# Designing a nanobody against a Myxococcota carrier domain

The starting design is a nanobody (VHH) that rests all three of its CDR loops on a largely helical face of a carrier domain-containing protein from Myxococcota. Every structure and binding effect described here is computed, and none is measured.

Target sequence: MEAKAHDAASIQSWCINYVARILDTAPGNINPNVEVERLGLDSSTAVALIMSLEEHLGIELMPELLFEYPTLASISKHLATKLPAAAGGA

Starting nanobody: QVQLQESGGGLVQAGGSLRLSCAASGSVRFILDVDWDRQAPGKQRELVATIKYYGRTKYADSVKGRFTISRDNAKNTVYLQMNSLKPEDTAVYYCNANILLRSRTEENYWGQGTQVTVSS

In silico complex, binder last:
């Protein structure tokens, strides 16, 4: 598979598409600045998101990440800093 | 295989305090939601406190302001701090947890319970 760089925007877009699929709604209806719990994900579904994101990014993610980074925007921004040099600003 | 083990129960005078622990061991990746329930003889099991994966807590009205649920994820342990204990708090206390296993499957487990007895 292609070795695409991951940045905050691409991670956020992936998360939005994942959540939209789980909630059976359009990606445009997913506000990445709203807490994941308030978007309608229960504990099991939220952890499934983290586990799927772990697989997508190829790095180990701790399920408690949503404690400090409770929105799709905030966790995407955080994870972008944890990945190999995908060119920081780019 | 996961086991939940409650501890910290015992006999205490009215007005006293106890801290219950619920420790998960075995193939635990992460503890998700945890409830503390209690059951007194001849009564129905009652939800006492909940702590969610997201950290949100809820309490039964009968214990609000006196009991505090908390978690230590590094130790896979959830606590119930019980202050200002009353004889009506006498019961067997059970923890019930949804656990993410190392296999990435979610399962629900009950502990075996710990007796709390509050004497007047």
């Amino acid at each position: 598979m292609e070795a695409k760089a991951h940045d905050a925007a691409s991670i956020q877009s992936w998360c939005i598409n994942y959540v939209a699929r789980i909630l059976d709604t359009a990606p445009g209806n997913i506000n990445p600045n709203v807490e994941v719990e308030r978007l309608g994900l229960d504990s099991s579904t939220a952890v499934a998101l983290i586990m799927s994101l772990e697989e997508h990014l190829g790095i180990e993610l701790m399920p408690e990440l949503l404690f400090e980074y409770p929105t799709l925007a905030s966790i995407s921004k955080h994870l972008a800093t944890k990945l190999p040099a995908a060119a920081g600003g780019a | 295989q996961v086991q939940l083990q409650e501890s910290g129960g015992g006999l205490v005078q009215a007005g006293g305090s106890l801290r219950l622990s619920c420790a998960a061991s075995g193939s635990v990746r992460f503890i998700l939601d945890v409830d503390w329930d209690r059951q007194a003889p001849g009564k129905q099991r009652e939800l006492v406190a909940t702590i969610k994966y997201y950290g949100r807590t809820k309490y039964a009205d009968s214990v609000k302001g006196r009991f505090t649920i908390s978690r230590d994820n590094a130790k896979n342990t959830v606590y119930l701090q019980m202050n200002s204990l009353k004889p009506e708090d006498t019961a067997v206390y059970y923890c019930n947890a949804n656990i993410l296993l190392r296999s990435r499957t979610e399962e629900n487990y009950w502990g075996q319970g710990t007796q709390v007895t509050v004497s007047s």

Residues are numbered sequentially along each chain, not by an antibody scheme. In CDR1, R29 forms a salt bridge with target E54, F30 covers target P63, E64 and F67, L32 meets target V47, and D33 hydrogen-bonds to target S43. In CDR2, Y53 lies between target V47 and F67, while Y54 and R56 flank target E37. In CDR3, L100, R104 and E106 reach target V47, M51 and S44, respectively.

Each step alters the running best, initially this design.

## Step 1: Y53V

Problem: What happens when Y53V shrinks a CDR2 side chain?

Solution: Computed binding goes down. Valine still reaches target S43, V47 and L66, but gives up A46, F67 and tyrosine's hydrogen bond to the P63 backbone. It probably leaves this broad patch underfilled, given its current neighbours. Y53 stays.

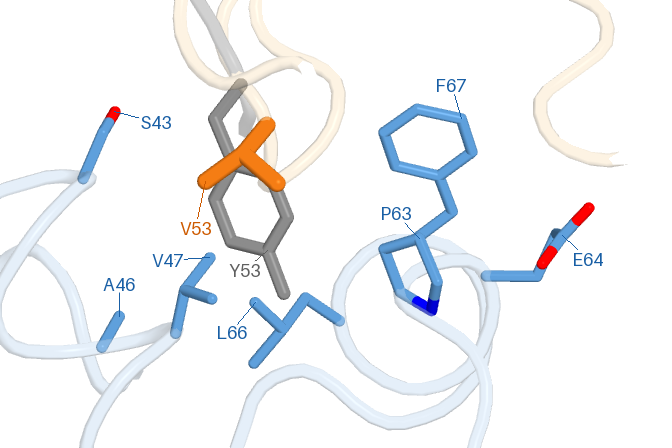
Y53V near target V47, P63, L66 and F67, with the old side chain gray, the new one orange and target residues blue. Each close-up shows one of several predicted models, with close polar atoms joined by dashes; the text goes by what most predictions agree on, which may be fewer bonds.

## Step 2: F30Y and E106Q

Problem: How do F30Y in CDR1 and E106Q in CDR3 fare together?

Solution: They bring a predicted gain and enter the running best. Y30 keeps target P63 and E64 but leaves F67. Q106 retains the hydrogen bond to target S44 and adds another to its backbone, plausibly because an amide can donate as well as accept. This step cannot divide the credit.

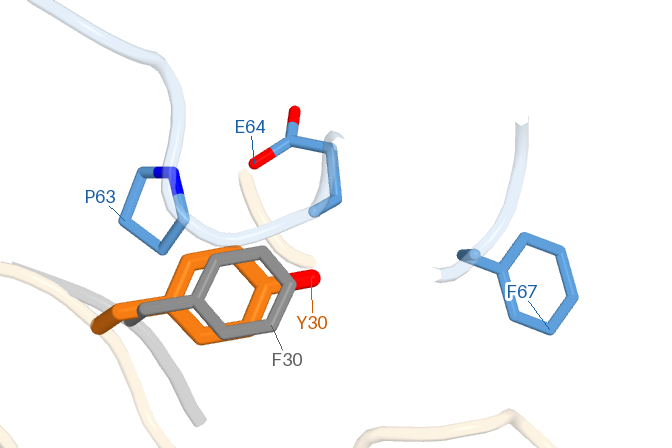
F30Y beside target P63, E64 and F67.

## Step 3: L100M

Problem: What does L100M do in CDR3?

Solution: It causes a large predicted loss and is dropped. Leucine sits against target V47, M51 and P63, whereas the methionine design cannot be placed reliably. Leucine's compact, branched shape may matter, but there are no dependable new contacts to check.

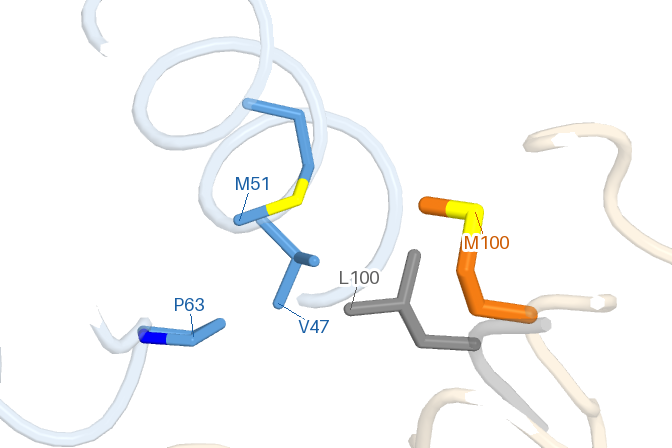
L100M with target V47, M51 and P63.

## Step 4: R29N

Problem: How does the design respond to R29N in CDR1?

Solution: Computed binding falls sharply, so R29 stays. Arginine lies along target M51, pairs with E54 and hydrogen-bonds to the L61 backbone. Asparagine only grazes target P63 and seems too short to span this site. Binder R56 also ends up near the like-charged target R38.

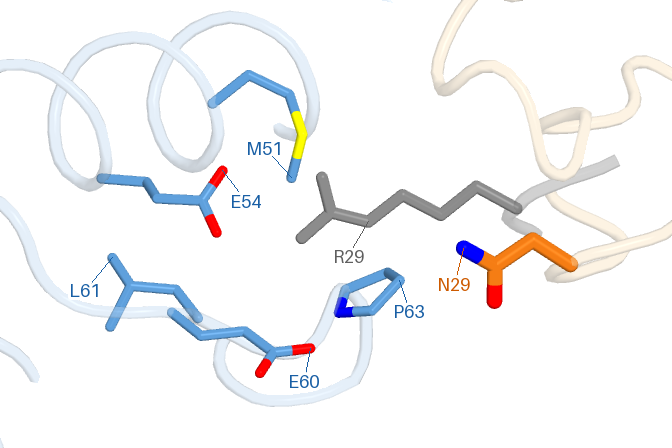
R29N among target M51, E54, L61 and P63.

## Step 5: Y53V, Y54K, R56Q and L100M

Problem: What follows from combining Y53V, Y54K and R56Q in CDR2 with L100M?

Solution: The predicted loss is large, and none is kept. The substitutions remove both CDR2 tyrosine rings and the charge that pairs with target E37, and the binder's placement becomes uncertain. L100M has a similar effect alone, so little can be inferred about the others.

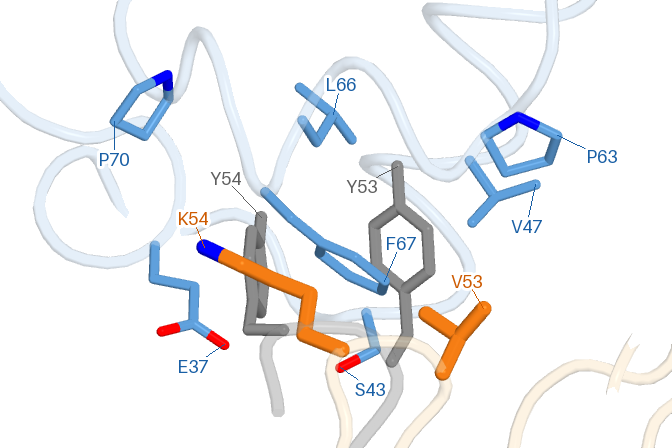
Y53V and Y54K with target E37, S43, V47 and L66.

## Step 6: L32I

Problem: Does L32I, which moves a branch point in CDR1, matter?

Solution: Computed binding goes up, and I32 joins the running best. Leucine touches only target V47, while isoleucine also reaches S43, and binder Y53 settles against target A46. Branching nearer the backbone appears to fit this helix better.

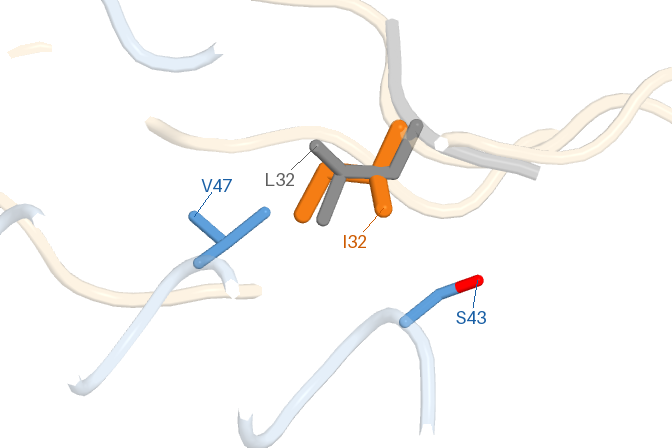
L32I beside target S43 and V47.

## Step 7: N98L

Problem: What comes of N98L in CDR3?

Solution: The result is a predicted loss, and N98 stays. Asparagine has no persistent partner, whereas leucine reaches target S44. However, binder Y53 loses target F67 and its bond to the P63 backbone, and binder Y54 leaves target A46. The new contact may come at the expense of these tyrosines' fit.

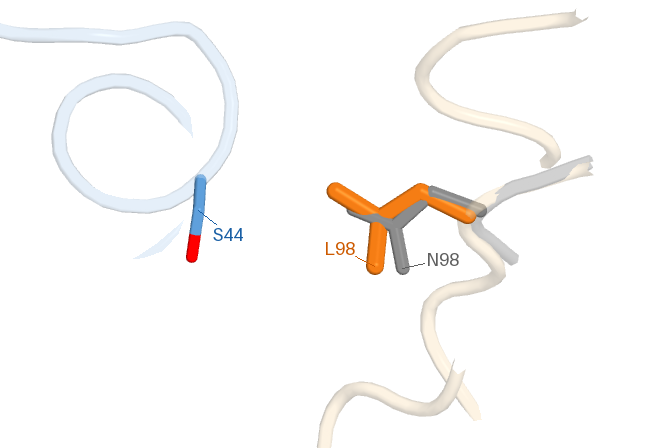
N98L beside target S44.

## Step 8: Y30M and Y54H

Problem: How do Y30M in CDR1 and Y54H in CDR2 affect the design?

Solution: Computed binding drops steeply, and both are discarded. M30 keeps target P63 but loses E64. H54 hydrogen-bonds to target E37 and touches F67, giving up A46 and the bond to the L41 backbone. Binder Y53 also loosens, suggesting that CDR2 has shifted, though either substitution could be responsible.

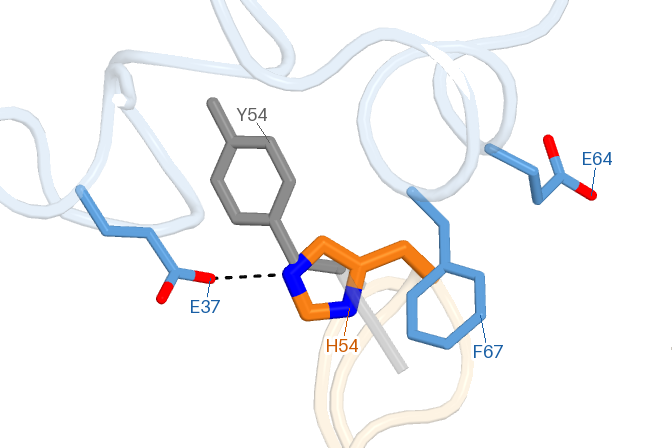
Y54H near target E37, E64 and F67, with the old binder laid onto the new pose.

## Step 9: Y30K, Y54H, R56K and R104G

Problem: What happens with Y30K, Y54H, R56K and R104G, spread across all three loops?

Solution: A large predicted loss rules out the set. K30 holds only target P63, and H54 again trades target A46 for F67. K56 loses the salt bridge to target E37 despite keeping its charge, and G104 gives up target M51 and a salt bridge to E54. A new hydrogen bond from binder N73 to target E64 apparently cannot compensate.

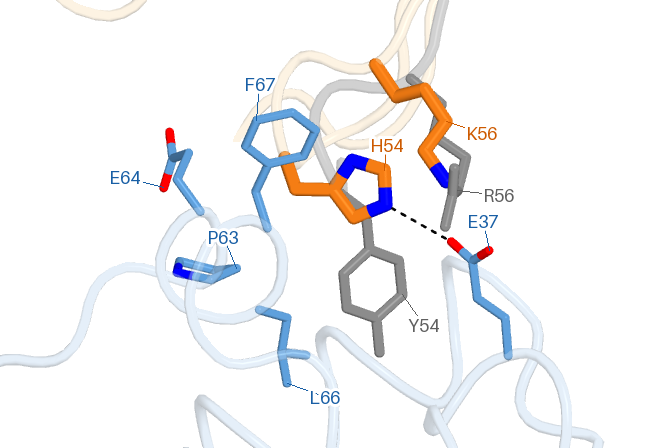
Y54H and R56K near target E37 and F67, with the old binder laid onto the new pose.

## Step 10: R29Y, Y53V, Y54F and N98L

Problem: What is the joint effect of R29Y, Y53V, Y54F and N98L?

Solution: Computed binding rises, and all four enter the running best. Y29 keeps target M51 and the L61 backbone bond, adds M62, and hydrogen-bonds to E54 and E60 in place of the salt bridge. F54 loses the bond to the target L41 backbone but spreads across V36, E37, D42, S43, A46 and L66. V53 covers less than tyrosine, and L98 touches target S44.

Y53V and N98L each lower computed binding alone, so context matters. The smaller V53 may let F54 settle deeper, although no variant isolates that pairing.

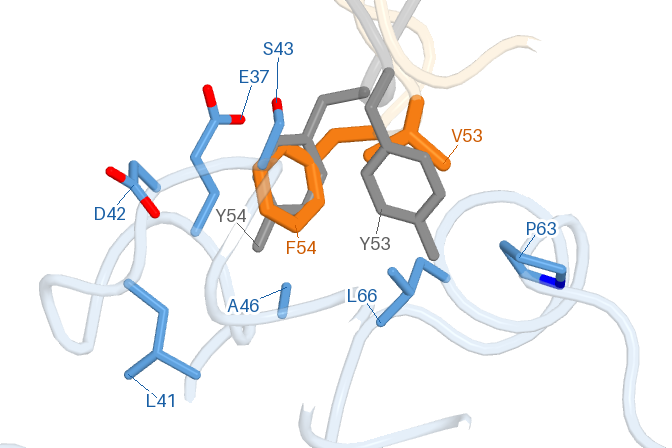
Y53V and Y54F among target E37, D42, S43, A46 and L66.

## Step 11: Y30F

Problem: What does Y30F, removing a CDR1 hydroxyl, change?

Solution: Computed binding is about level, and Y30 stays. Phenylalanine loses target M62 but keeps P63 and E64, so the hydroxyl seems dispensable here. This hints that E106Q drives the gain in step 2, though the surroundings have since changed.

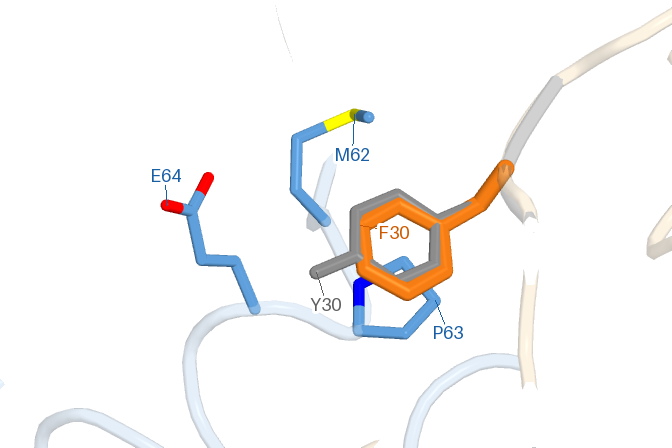
Y30F beside target M62, P63 and E64.

## Step 12: L100W

Problem: How does the interface respond to L100W in CDR3?

Solution: Computed binding goes far down, so L100 remains. Tryptophan adds target A48 and a hydrogen bond to the S44 backbone, but leaves P63. Binder Y29 and Y30 both lose target M62, and Y29 loses its bond to target E60. The bulky ring probably displaces CDR1. Together with L100M, this suggests a site particular about shape.

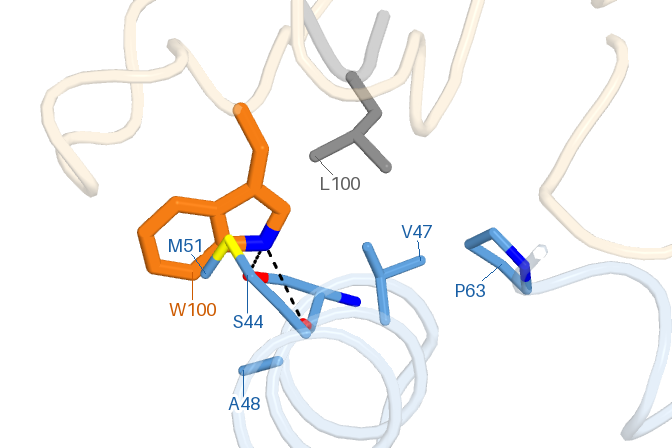
L100W among target S44, V47, A48, M51 and P63.

## Step 13: Y29R, Y30F, I32L and Q106E

Problem: What if Y29R, Y30F, I32L and Q106E restore four starting residues?

Solution: The predicted loss is large, and the running best stands. R29 pairs with target E54 but lacks tyrosine's contacts with E60, L61 and M62. F30 loses target M62, L32 loses target S43, and E106 loses the bond to the target S44 backbone. Since Y30F alone is neutral, the other reversions are likelier causes.

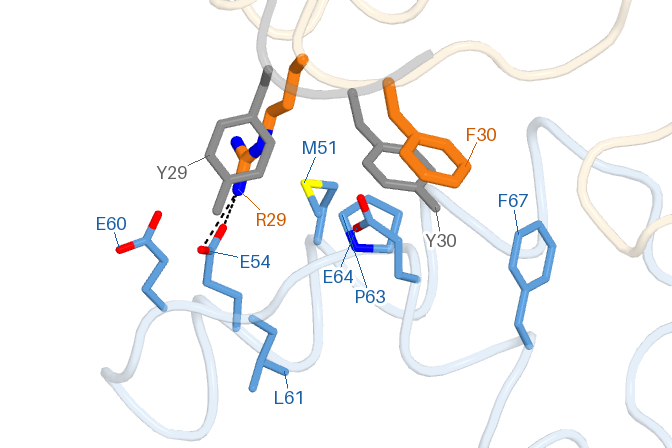
Y29R and Y30F near target M51, E54, E60 and P63.

## Step 14: Y29F and F54I

Problem: Where do Y29F in CDR1 and F54I in CDR2 lead?

Solution: They give a predicted loss and are set aside. F29 still lies against target M51 and M62 but loses the hydrogen bonds to E54, E60 and L61. I54 keeps phenylalanine's partners, adding target L41 and a backbone hydrogen bond with S43. The missing hydroxyl is the likelier cause, but it is not tested alone.

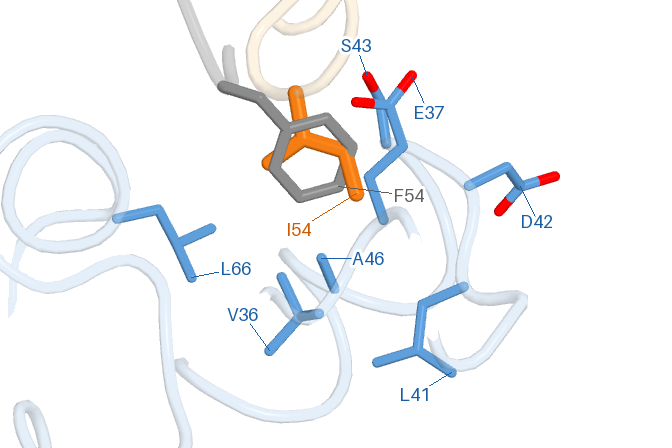
F54I among target V36, E37, L41, S43, A46 and L66.

## Step 15: F54E and R56L

Problem: How do F54E and R56L, which alter the charge of CDR2, fare?

Solution: Computed binding declines greatly, and neither is kept. E54 in the binder hydrogen-bonds to target S43 but abandons V36, A46 and L66 and sits near the acidic E37. L56 loses the salt bridge to that same target residue. Repulsion replacing attraction, along with lost nonpolar contact, plausibly explains the drop.

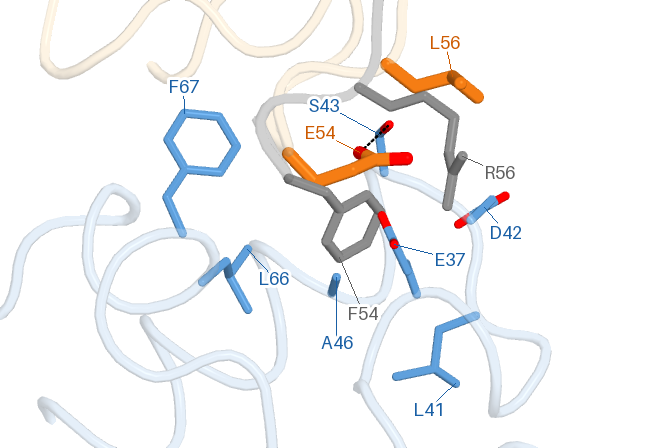
F54E and R56L near target E37, S43, A46 and F67.

## Step 16: Y30M, G55R, L98D and Q106S

Problem: What results from Y30M, G55R, L98D and Q106S together?

Solution: There is a large predicted loss, and the running best is unchanged. M30 trades target M62 and E64 for V47, while the shorter D98 and S106 both let go of target S44. R55 hydrogen-bonds to the backbone of target F67, which glycine only brushes. That addition seems insufficient, but the individual effects cannot be separated.

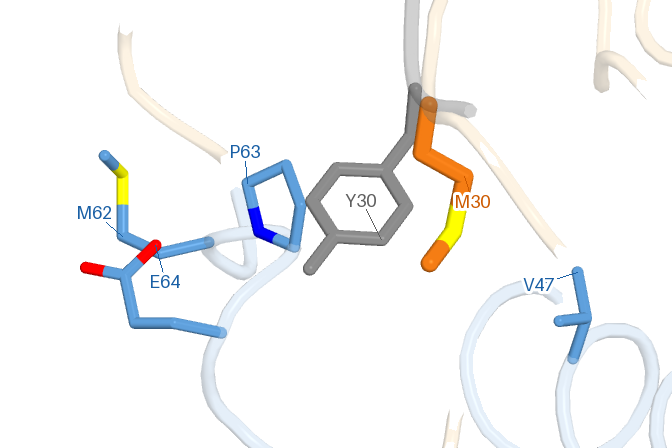
Y30M near target V47, M62, P63 and E64.

## What the predictions favor

The overall best is the step 10 design, carrying R29Y, F30Y, L32I, Y53V, Y54F, N98L and E106Q. Its modelled interface is confident, and its predicted gain over the start is large.

Final nanobody: QVQLQESGGGLVQAGGSLRLSCAASGSVYYIIDVDWDRQAPGKQRELVATIKVFGRTKYADSVKGRFTISRDNAKNTVYLQMNSLKPEDTAVYYCNALILLRSRTQENYWGQGTQVTVSS

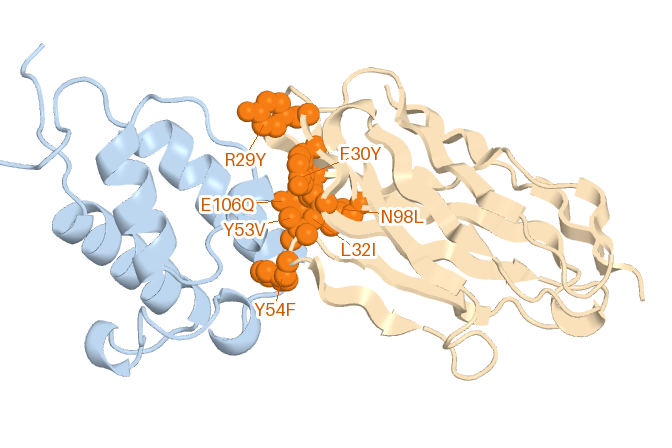
The whole final complex, with the target pale blue, the binder pale orange and side chains that differ from the start as orange spheres.

The predictions favor closely fitted nonpolar side chains around target V47 and M51, with the clearest evidence for isoleucine at binder position 32 and leucine at 100. Position 29 appears to need reach and hydrogen bonding, which tyrosine supplies toward target E54, E60 and L61. Either tyrosine or phenylalanine suits position 30, over target P63.

Binder F54 covers the patch around target V36, A46 and L66, with V53 and L98 favored only within the step 10 combination. Polar contacts complete the interface: binder D33 with target S43, R56 with target E37, R104 with target E54, and Q106 with target S44.

The predictions argue against methionine or tryptophan at binder position 100 and short asparagine at 29. Less certainly, since these come only in combinations, they disfavor histidine or charged residues at 54, losing the ring at 30, and removing the arginines that pair with the target's glutamates.